# Tuning a minibinder against a Bradyrhizobium DUF6894 protein

The starting design is a helical minibinder of 89 residues that rests its first, second and fourth helices against the target, a DUF6894 family protein from Bradyrhizobium.

Target sequence: MSRYFFSIANGHPFEDDEGTDLPDDTAAWREAVLTVRDIESALQPGGCWTLEVRRDGEIIIRIDIRATTIANL

Starting design: SLDDARIMRAKTAYYAILLDPDNEEVASNLARLLAEYFSDEEALRLVEHLREKARRLRQYPASPAEIQRTIRDFARDLRAFVEARRAQQ

This is the structural model for those sequences.
């Protein structure tokens, strides 16, 4: 069991000061993917954000989402 | 625990609602997470309440600190409910 902190950087930052106890880094990856799935539809045209997962003060997972609009909207 | 993971994802779903309160998919995702602890009807009512609060916050720009506090208050209340529910089981 380790304590993992899930935060969103860039754009509208969200910080996790509580953390979540998970069995291992594989479980942390699964929760990170589920988090992305739950919020991905809120991504705006031309928007970006980064999900960061920390363990022991170190970032172990970074998922970068970037929507680039090529055509005029 | 599974409850801790669900609370974490509920926090991020609420954060997404604060950014896009009219997004039906994010609202549905939060309702699904809350349905582990509330009846379906209660979960939907809670989500609609949270969406209305988010719309008010967007009309009156909240500071980053106020946004963080709003999410923390939601998580605190949800955790208290989950813990109370587990104590009854």

All structures and binding effects described here come from computational prediction, not laboratory measurement.

Binder helix 1 covers a largely nonpolar surface: Met8 meets target Phe6, Tyr15 lies against target Ile8, His12 and Phe14, and Ala16 meets target Ile39. Binder Asn23 and Asn29 hydrogen-bond to a target helix, while binder Lys11, Arg72 and Arg79 form salt bridges with the target's acidic loop, Asp16 to Glu18. Below, residues belong to the binder unless marked as the target's.

## 1. Val26 to Leu and Leu78 to Phe

Val26, in helix 2, only grazes target Asp38, Ser41 and Ala42. Leu78, in helix 4, has no lasting target contact.

Predicted affinity increases, and this design becomes the running best. Leu26 settles against target Ile39 and Ala42, although Arg9 loses its salt bridge to target Glu31. The longer side chain probably fills this nonpolar patch better, but Phe78, still off the interface, may also contribute.

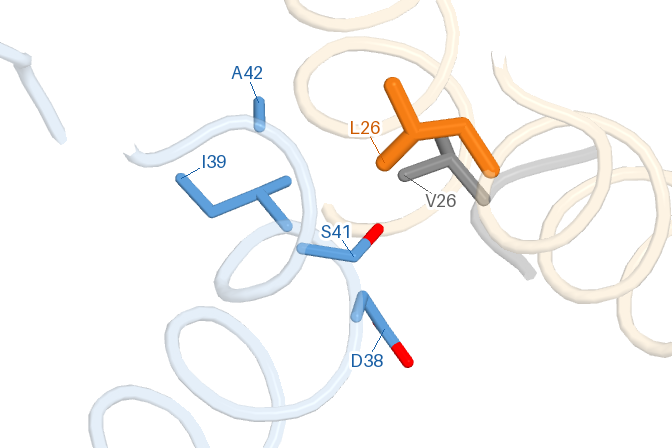
Val26 to Leu beside target Asp38, Ile39, Ser41 and Ala42, with the old side chain gray, the new one orange and target residues blue. In every panel, a dashed line is a polar contact in that particular model; a bond that most other predictions lack is treated as absent in the text.

## 2. Ala13 to Leu and Tyr14 to Ala

In helix 1, Ala13 just reaches target Ile39, while Tyr14 makes no consistent contact.

Predicted affinity is about the same, so neither mutation is kept. Leu13 lies against target Asp38 and Ile39, but Asn29 stops packing against target Asp38, so gain and loss may cancel.

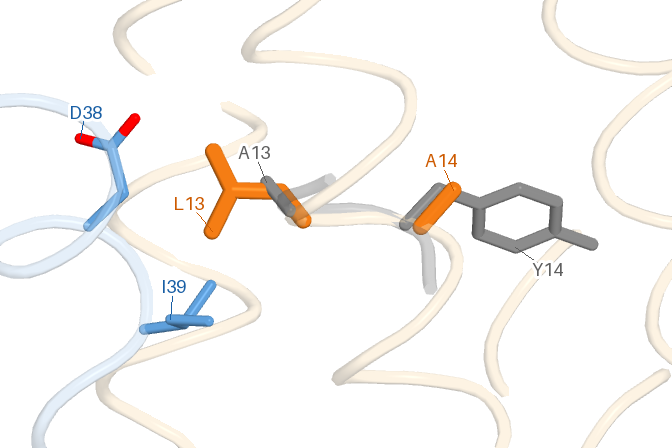
Ala13 to Leu and Tyr14 to Ala, with target Asp38 and Ile39.

## 3. Ala13 to Leu

Ala13, with its faint contact to target Ile39, now changes alone.

The predicted effect is again neutral, and the running best stands. The same exchange of contacts appears, suggesting that removing Tyr14 was not masking a benefit from leucine.

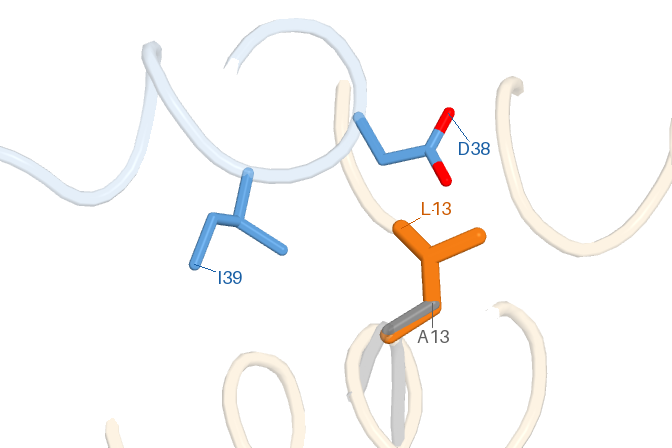
Ala13 to Leu, with target Asp38 and Ile39.

## 4. Pro61 to Gly and Ile71 to Ala

Pro61 lies in a loop off the interface. Ile71, in helix 4, rests on target Phe14.

This design is predicted to bind better, and both mutations carry forward. Ala71 still meets target Phe14, now joined by Gln68. Tyr15 and Gln68 gain hydrogen bonds to the backbone of target Pro13, and Gln68 releases target Glu15. A smaller residue at 71 may let the target loop settle differently, though a more flexible binder loop at Gly61 could also help.

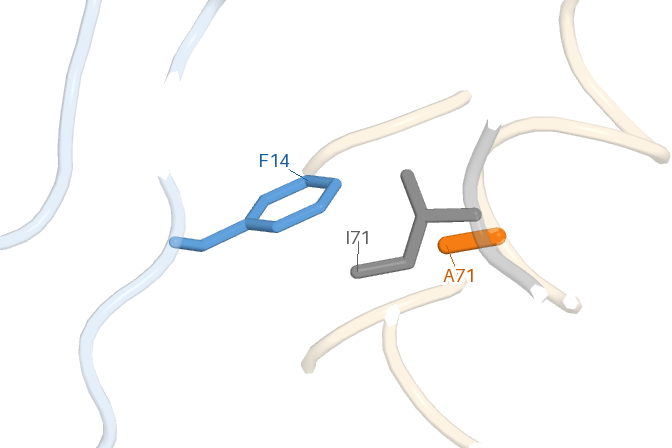
Ile71 to Ala, with target Phe14.

## 5. Asp20 to Glu and Leu26 to Ala

Loop residue Asp20 brushes target Ala42 and Gln44, and Leu26 covers target Ile39 and Ala42.

Predicted affinity decreases sharply, and the design is dropped. The binder can no longer be placed reliably, so its contacts are unknown. Alanine plausibly leaves the nonpolar patch uncovered, but the effect of Glu20 cannot be separated.

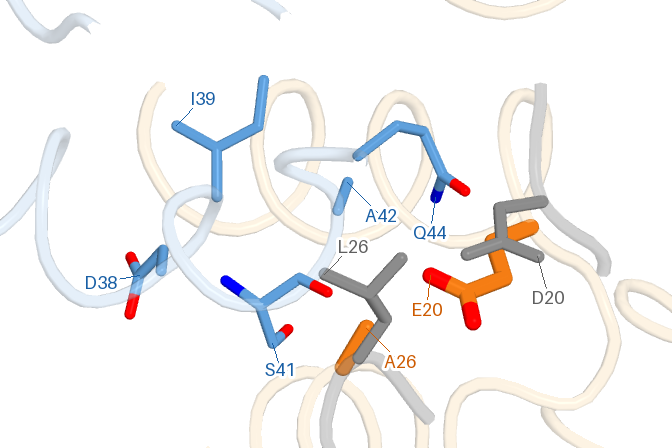
Leu26 to Ala and Asp20 to Glu, with target Asp38, Ile39, Ser41, Ala42 and Gln44.

## 6. Leu26 to Lys and Ala71 to Lys

Both original residues have nonpolar partners: target Ile39 and Ala42 for Leu26, and target Phe14 for Ala71.

The predicted effect is strongly negative, and neither lysine stays. No dependable binding arrangement emerges. Burying a charge without a partner is costly, which could be the problem at either site.

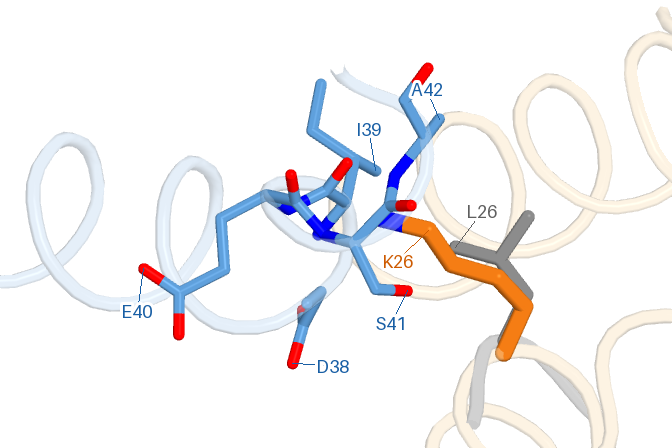
Leu26 to Lys, overlaid on the earlier design's pose, with target Asp38 through Ala42.

## 7. Met8 to Gln

Met8, in helix 1, leans on the ring of target Phe6.

The design is predicted to bind about as well, and methionine remains. Gln8 only skims target Phe6, Asp16 and Thr20, while Asp4 is no longer near the like charge of target Asp21. Reduced repulsion may offset the lost packing, or that packing may matter little.

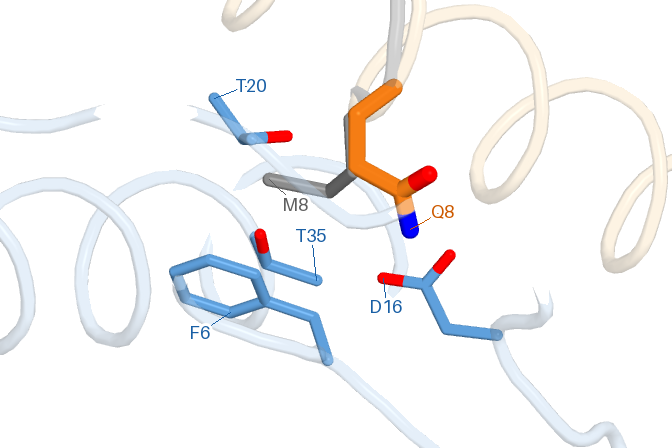
Met8 to Gln, with target Phe6, Asp16, Thr20 and Thr35.

## 8. Arg72 to Lys and Arg79 to Ile

From helix 4, Arg72 lies on target Phe14, hydrogen-bonds to the backbone of target Glu15 and pairs with target Asp17. Arg79 forms a salt bridge with target Glu18.

Predicted affinity decreases, so both arginines stay. Lys72 retains the packing and salt bridge but not the backbone bond, and Ile79 scarcely reaches target Glu18. Either polar loss could outweigh a new contact between Asp4 and target Thr20.

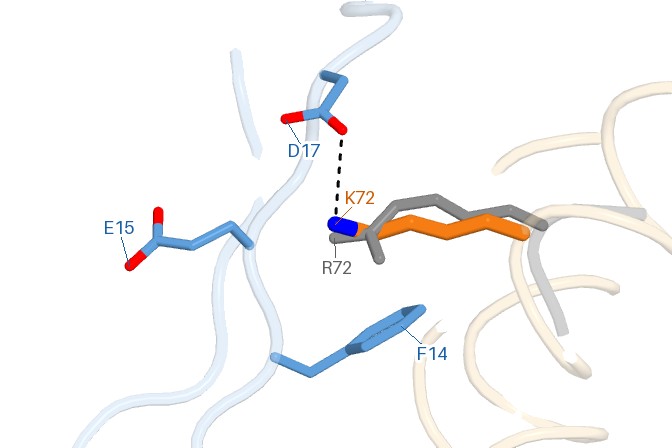
Arg72 to Lys, with target Phe14, Glu15 and Asp17.

## 9. Arg32 to Thr

Arg32, in helix 2, makes only glancing contact with target Asp38.

The mutant is predicted to bind worse and is set aside. Thr32 has no persistent target contact. So small a contact change explains little, but arginine may attract the acidic target from a distance or support the helix better than branched threonine.

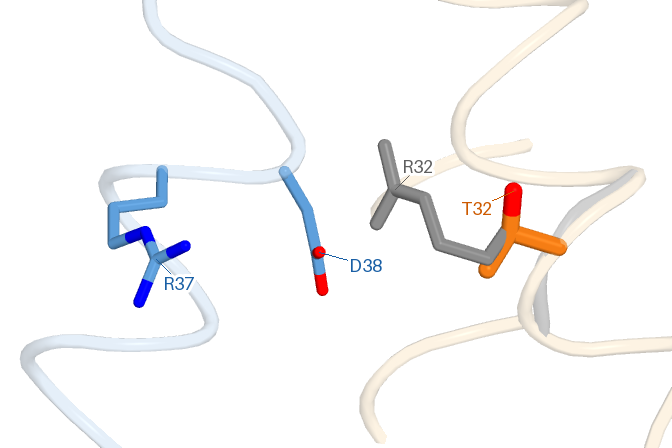
Arg32 to Thr, with target Arg37 and Asp38.

## 10. Ala13 to Leu

Ala13 still just reaches target Ile39, but the running best now includes Gly61 and Ala71.

Here the predicted effect is positive, and Leu13 joins the running best. It rests against target Asp38, while Asp4 gains contact with target Thr20 and Pro64 with target His12. Tyr15 releases target His12 and Pro13. These exchanges do not clearly explain the gain, but comparison with design 3 suggests that a mutation's value depends on the surrounding sequence.

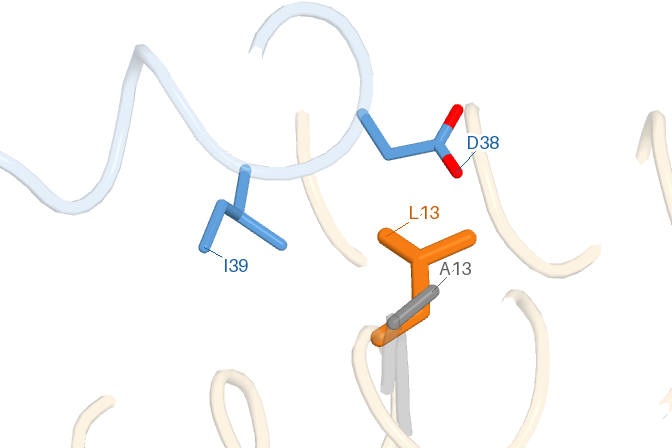
Ala13 to Leu, with target Asp38 and Ile39.

## 11. Lys11 to Tyr and Arg79 to Tyr

Lys11, in helix 1, lies along target Phe14 and pairs with target Asp16. Arg79 pairs with target Glu18.

Predicted affinity decreases greatly, and the design is discarded. Tyr11 still touches target Phe14, but Tyr79 disengages and both salt bridges vanish. Packing also shifts elsewhere, with Tyr15 leaving target Ile8. Neutral rings seem poor substitutes for positive charges beside the acidic loop.

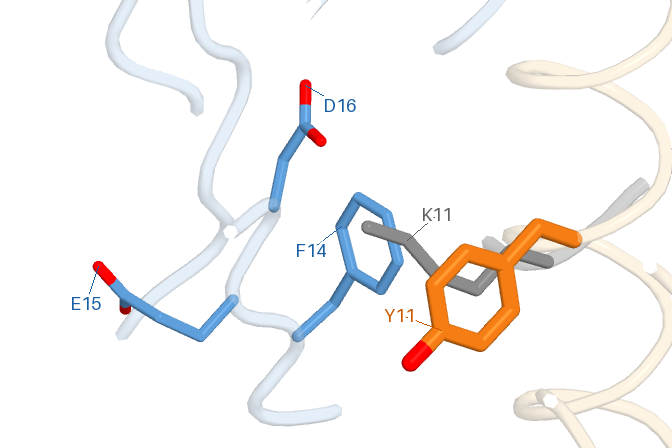
Lys11 to Tyr, with target Phe14, Glu15 and Asp16.

## 12. Ala5 to Asp and Pro64 to Glu

Ala5, in helix 1, contacts target Glu31, and Pro64, in helix 4, contacts target His12.

Predicted affinity hardly moves, leaving the running best unchanged. Both contacts survive, although Asp5 now sits near a like charge. Asp4 gains a salt bridge to target Arg3 and replaces Ser1 in bonding to the backbone of target Asp21, perhaps balancing the repulsion.

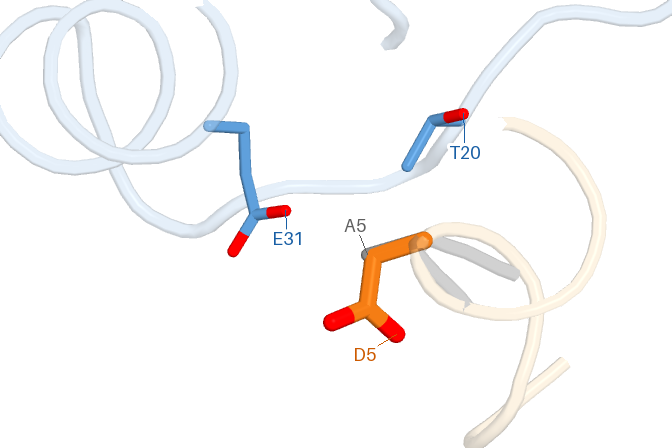
Ala5 to Asp, with target Thr20 and Glu31.

## 13. Leu13 to Phe and Leu26 to Glu

These leucines share a target helix, Leu13 touching its Asp38 and Leu26 its Ile39 and Ala42.

The design is predicted to bind far worse and is not retained. Its position on the target is too uncertain to assign contacts. Glutamate probably suits neither the nonpolar patch nor nearby target Asp38, and phenylalanine may crowd the interface.

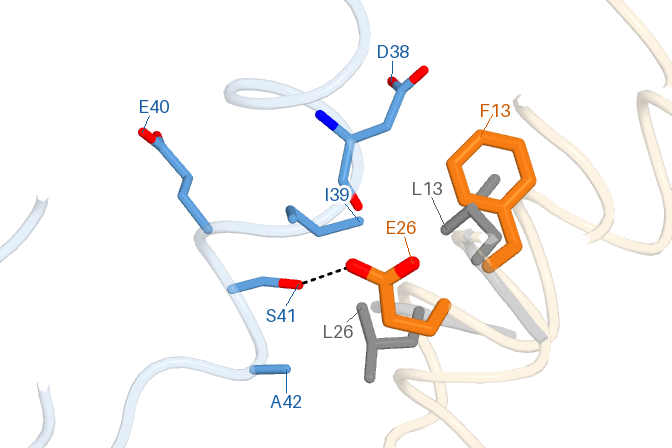
Leu26 to Glu and Leu13 to Phe, with target Asp38 through Ala42.

## 14. Thr12 to Ile and Arg72 to Gln

Thr12, in helix 1, sits against target Thr35 and Ile39. Arg72 engages target Phe14, Glu15 and Asp17.

The predicted effect is negative, and both mutations are dropped. Ile12 adds contact with target Phe14, but Gln72 merely rests against target Asp17, and Gln68 loses its bond to target Pro13. Losing arginine's interactions is a likely cost, even though Lys11 gains salt bridges to target Asp17 and Glu18. Ile12 may share responsibility.

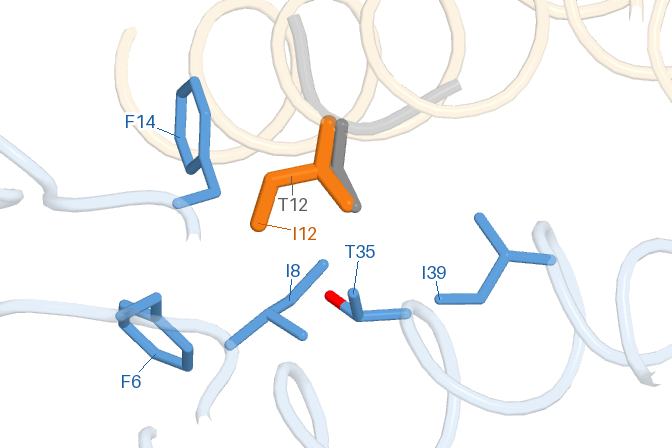
Thr12 to Ile, with target Phe6, Ile8, Phe14, Thr35 and Ile39.

## 15. Leu26 to Met and Arg72 to Leu

Leu26 covers target Ile39 and Ala42, while Arg72 spans target Phe14, Glu15 and Asp17.

A large decrease in predicted affinity rules this design out. Met26 keeps the same partners, whereas Leu72 keeps only target Phe14, and Gln68 again releases target Pro13. The missing salt bridge and backbone bond point toward position 72, although flexible methionine might also fit less well.

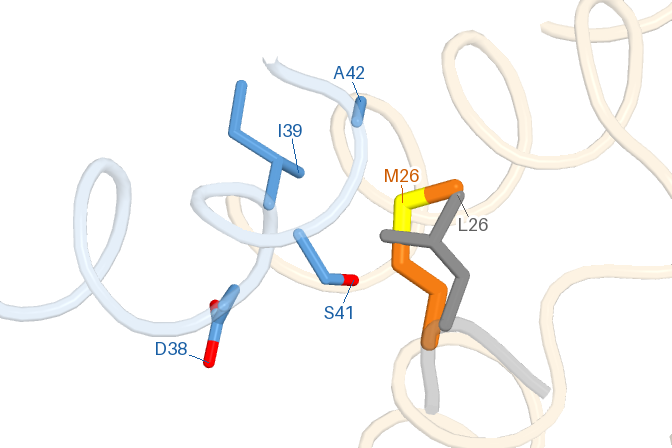
Leu26 to Met, with target Asp38, Ile39, Ser41 and Ala42.

## 16. Leu13 to His and Asp20 to Gly

Leu13 leans on target Asp38, and Asp20 lightly touches target Ala42 and Gln44.

The predicted effect is severely negative, so the running best holds. With no trustworthy model of the complex, explanations are tentative: a polar ring may fit poorly at 13, or glycine may loosen the loop after helix 1.

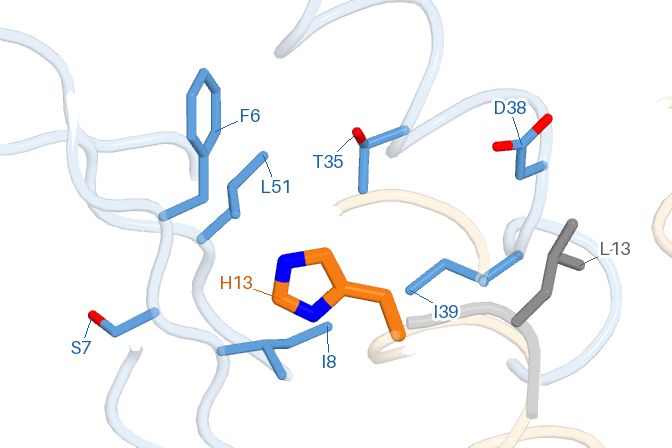
Leu13 to His, overlaid on the earlier design's pose, with target residues including Phe6, Ile8, Thr35, Asp38 and Ile39.

## 17. Asn23 to Phe and Asn29 to Pro

Loop residue Asn23 hydrogen-bonds to the side chain and backbone of target Ser41. Asn29, in helix 2, bonds to the backbone of target Asp38.

This design is predicted to bind much worse, and the asparagines remain. Phe23 lies against target Ser41 and Ala42, Pro29 hardly reaches target Asp38, and Thr12 and Ala16 leave target Ile39. The lost hydrogen bonds probably matter, and proline may also distort the helix.

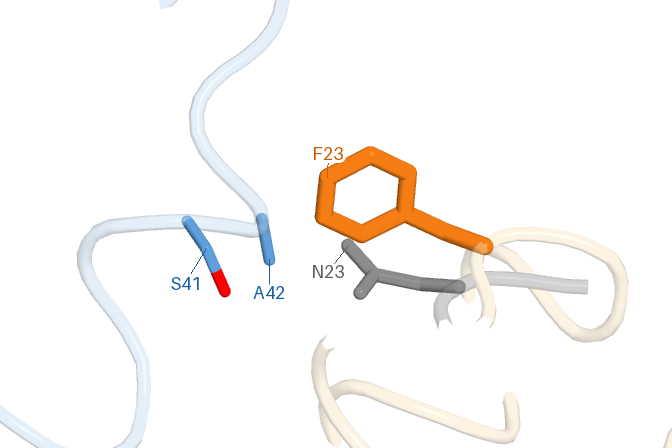
Asn23 to Phe, with target Ser41 and Ala42.

## 18. Lys11 to Gln and Leu26 to Glu

Lys11 contacts target Phe14 and pairs with target Asp16, while Leu26 rests on target Ile39 and Ala42.

Predicted affinity decreases steeply, and neither mutation is kept. Gln11 retains its packing without the salt bridge, Glu26 only skirts the target helix, and Ala71 and Arg72 leave target Phe14. Removing a useful charge and placing another against a nonpolar patch may both contribute.

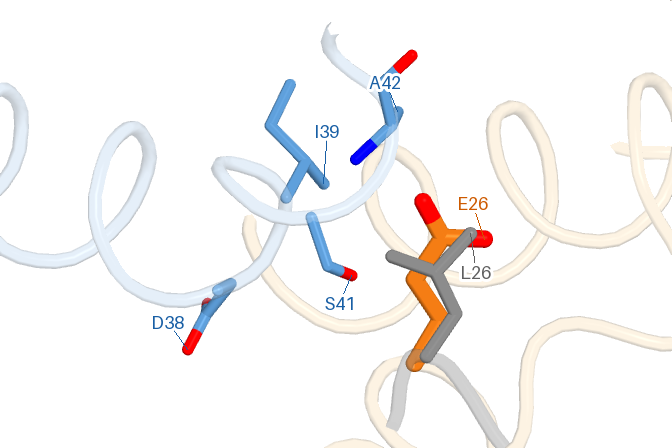
Leu26 to Glu, with target Asp38, Ile39, Ser41 and Ala42.

## The resulting design

Design 10 is the best overall and is predicted to bind far better than the start, with a confidently modelled interface. It carries Ala13 to Leu, Val26 to Leu, Pro61 to Gly, Ile71 to Ala and Leu78 to Phe.

Final design: SLDDARIMRAKTLYYAILLDPDNEELASNLARLLAEYFSDEEALRLVEHLREKARRLRQYGASPAEIQRTARDFARDFRAFVEARRAQQ

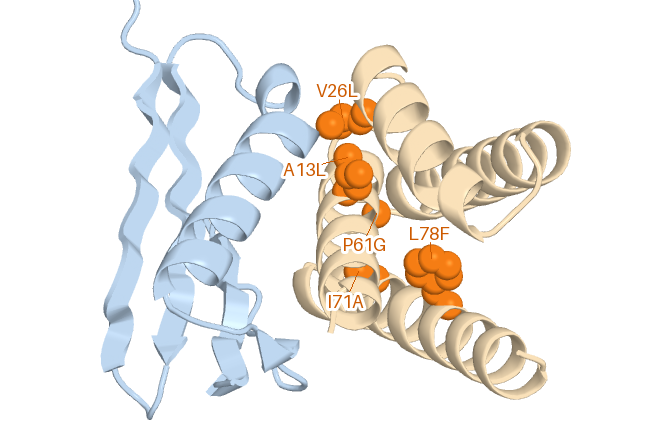
The whole final complex, with the target pale blue, the binder pale orange and side chains that differ from the start as orange spheres.

## What this target wants from a binder

Along the target helix, the predictions favor leucine at 26 against target Ile39 and Ala42, flanked by hydrogen-bonding asparagines at 23 and 29. Near target Asp38, they favor leucine at 13 once Gly61 and Ala71 are present, and arginine over threonine at 32.

At the target loop, they favor nonpolar contact around target Phe14, including Tyr15 and a small residue at 71, with Gln68 bonding to the neighboring backbone. They also favor positive charges at 11, 72 and 79, facing target Asp16, Asp17 and Glu18. Of the residues tried at 72, only arginine also bonds to the backbone of target Glu15. Positions 5, 8 and 64 appear more tolerant.

The predictions disfavor charged or very small residues at 26, aromatic rings at 13, replacing the interface asparagines and removing the positive charges facing the acidic loop. These warnings rest on paired mutations, so each residue's share remains an inference.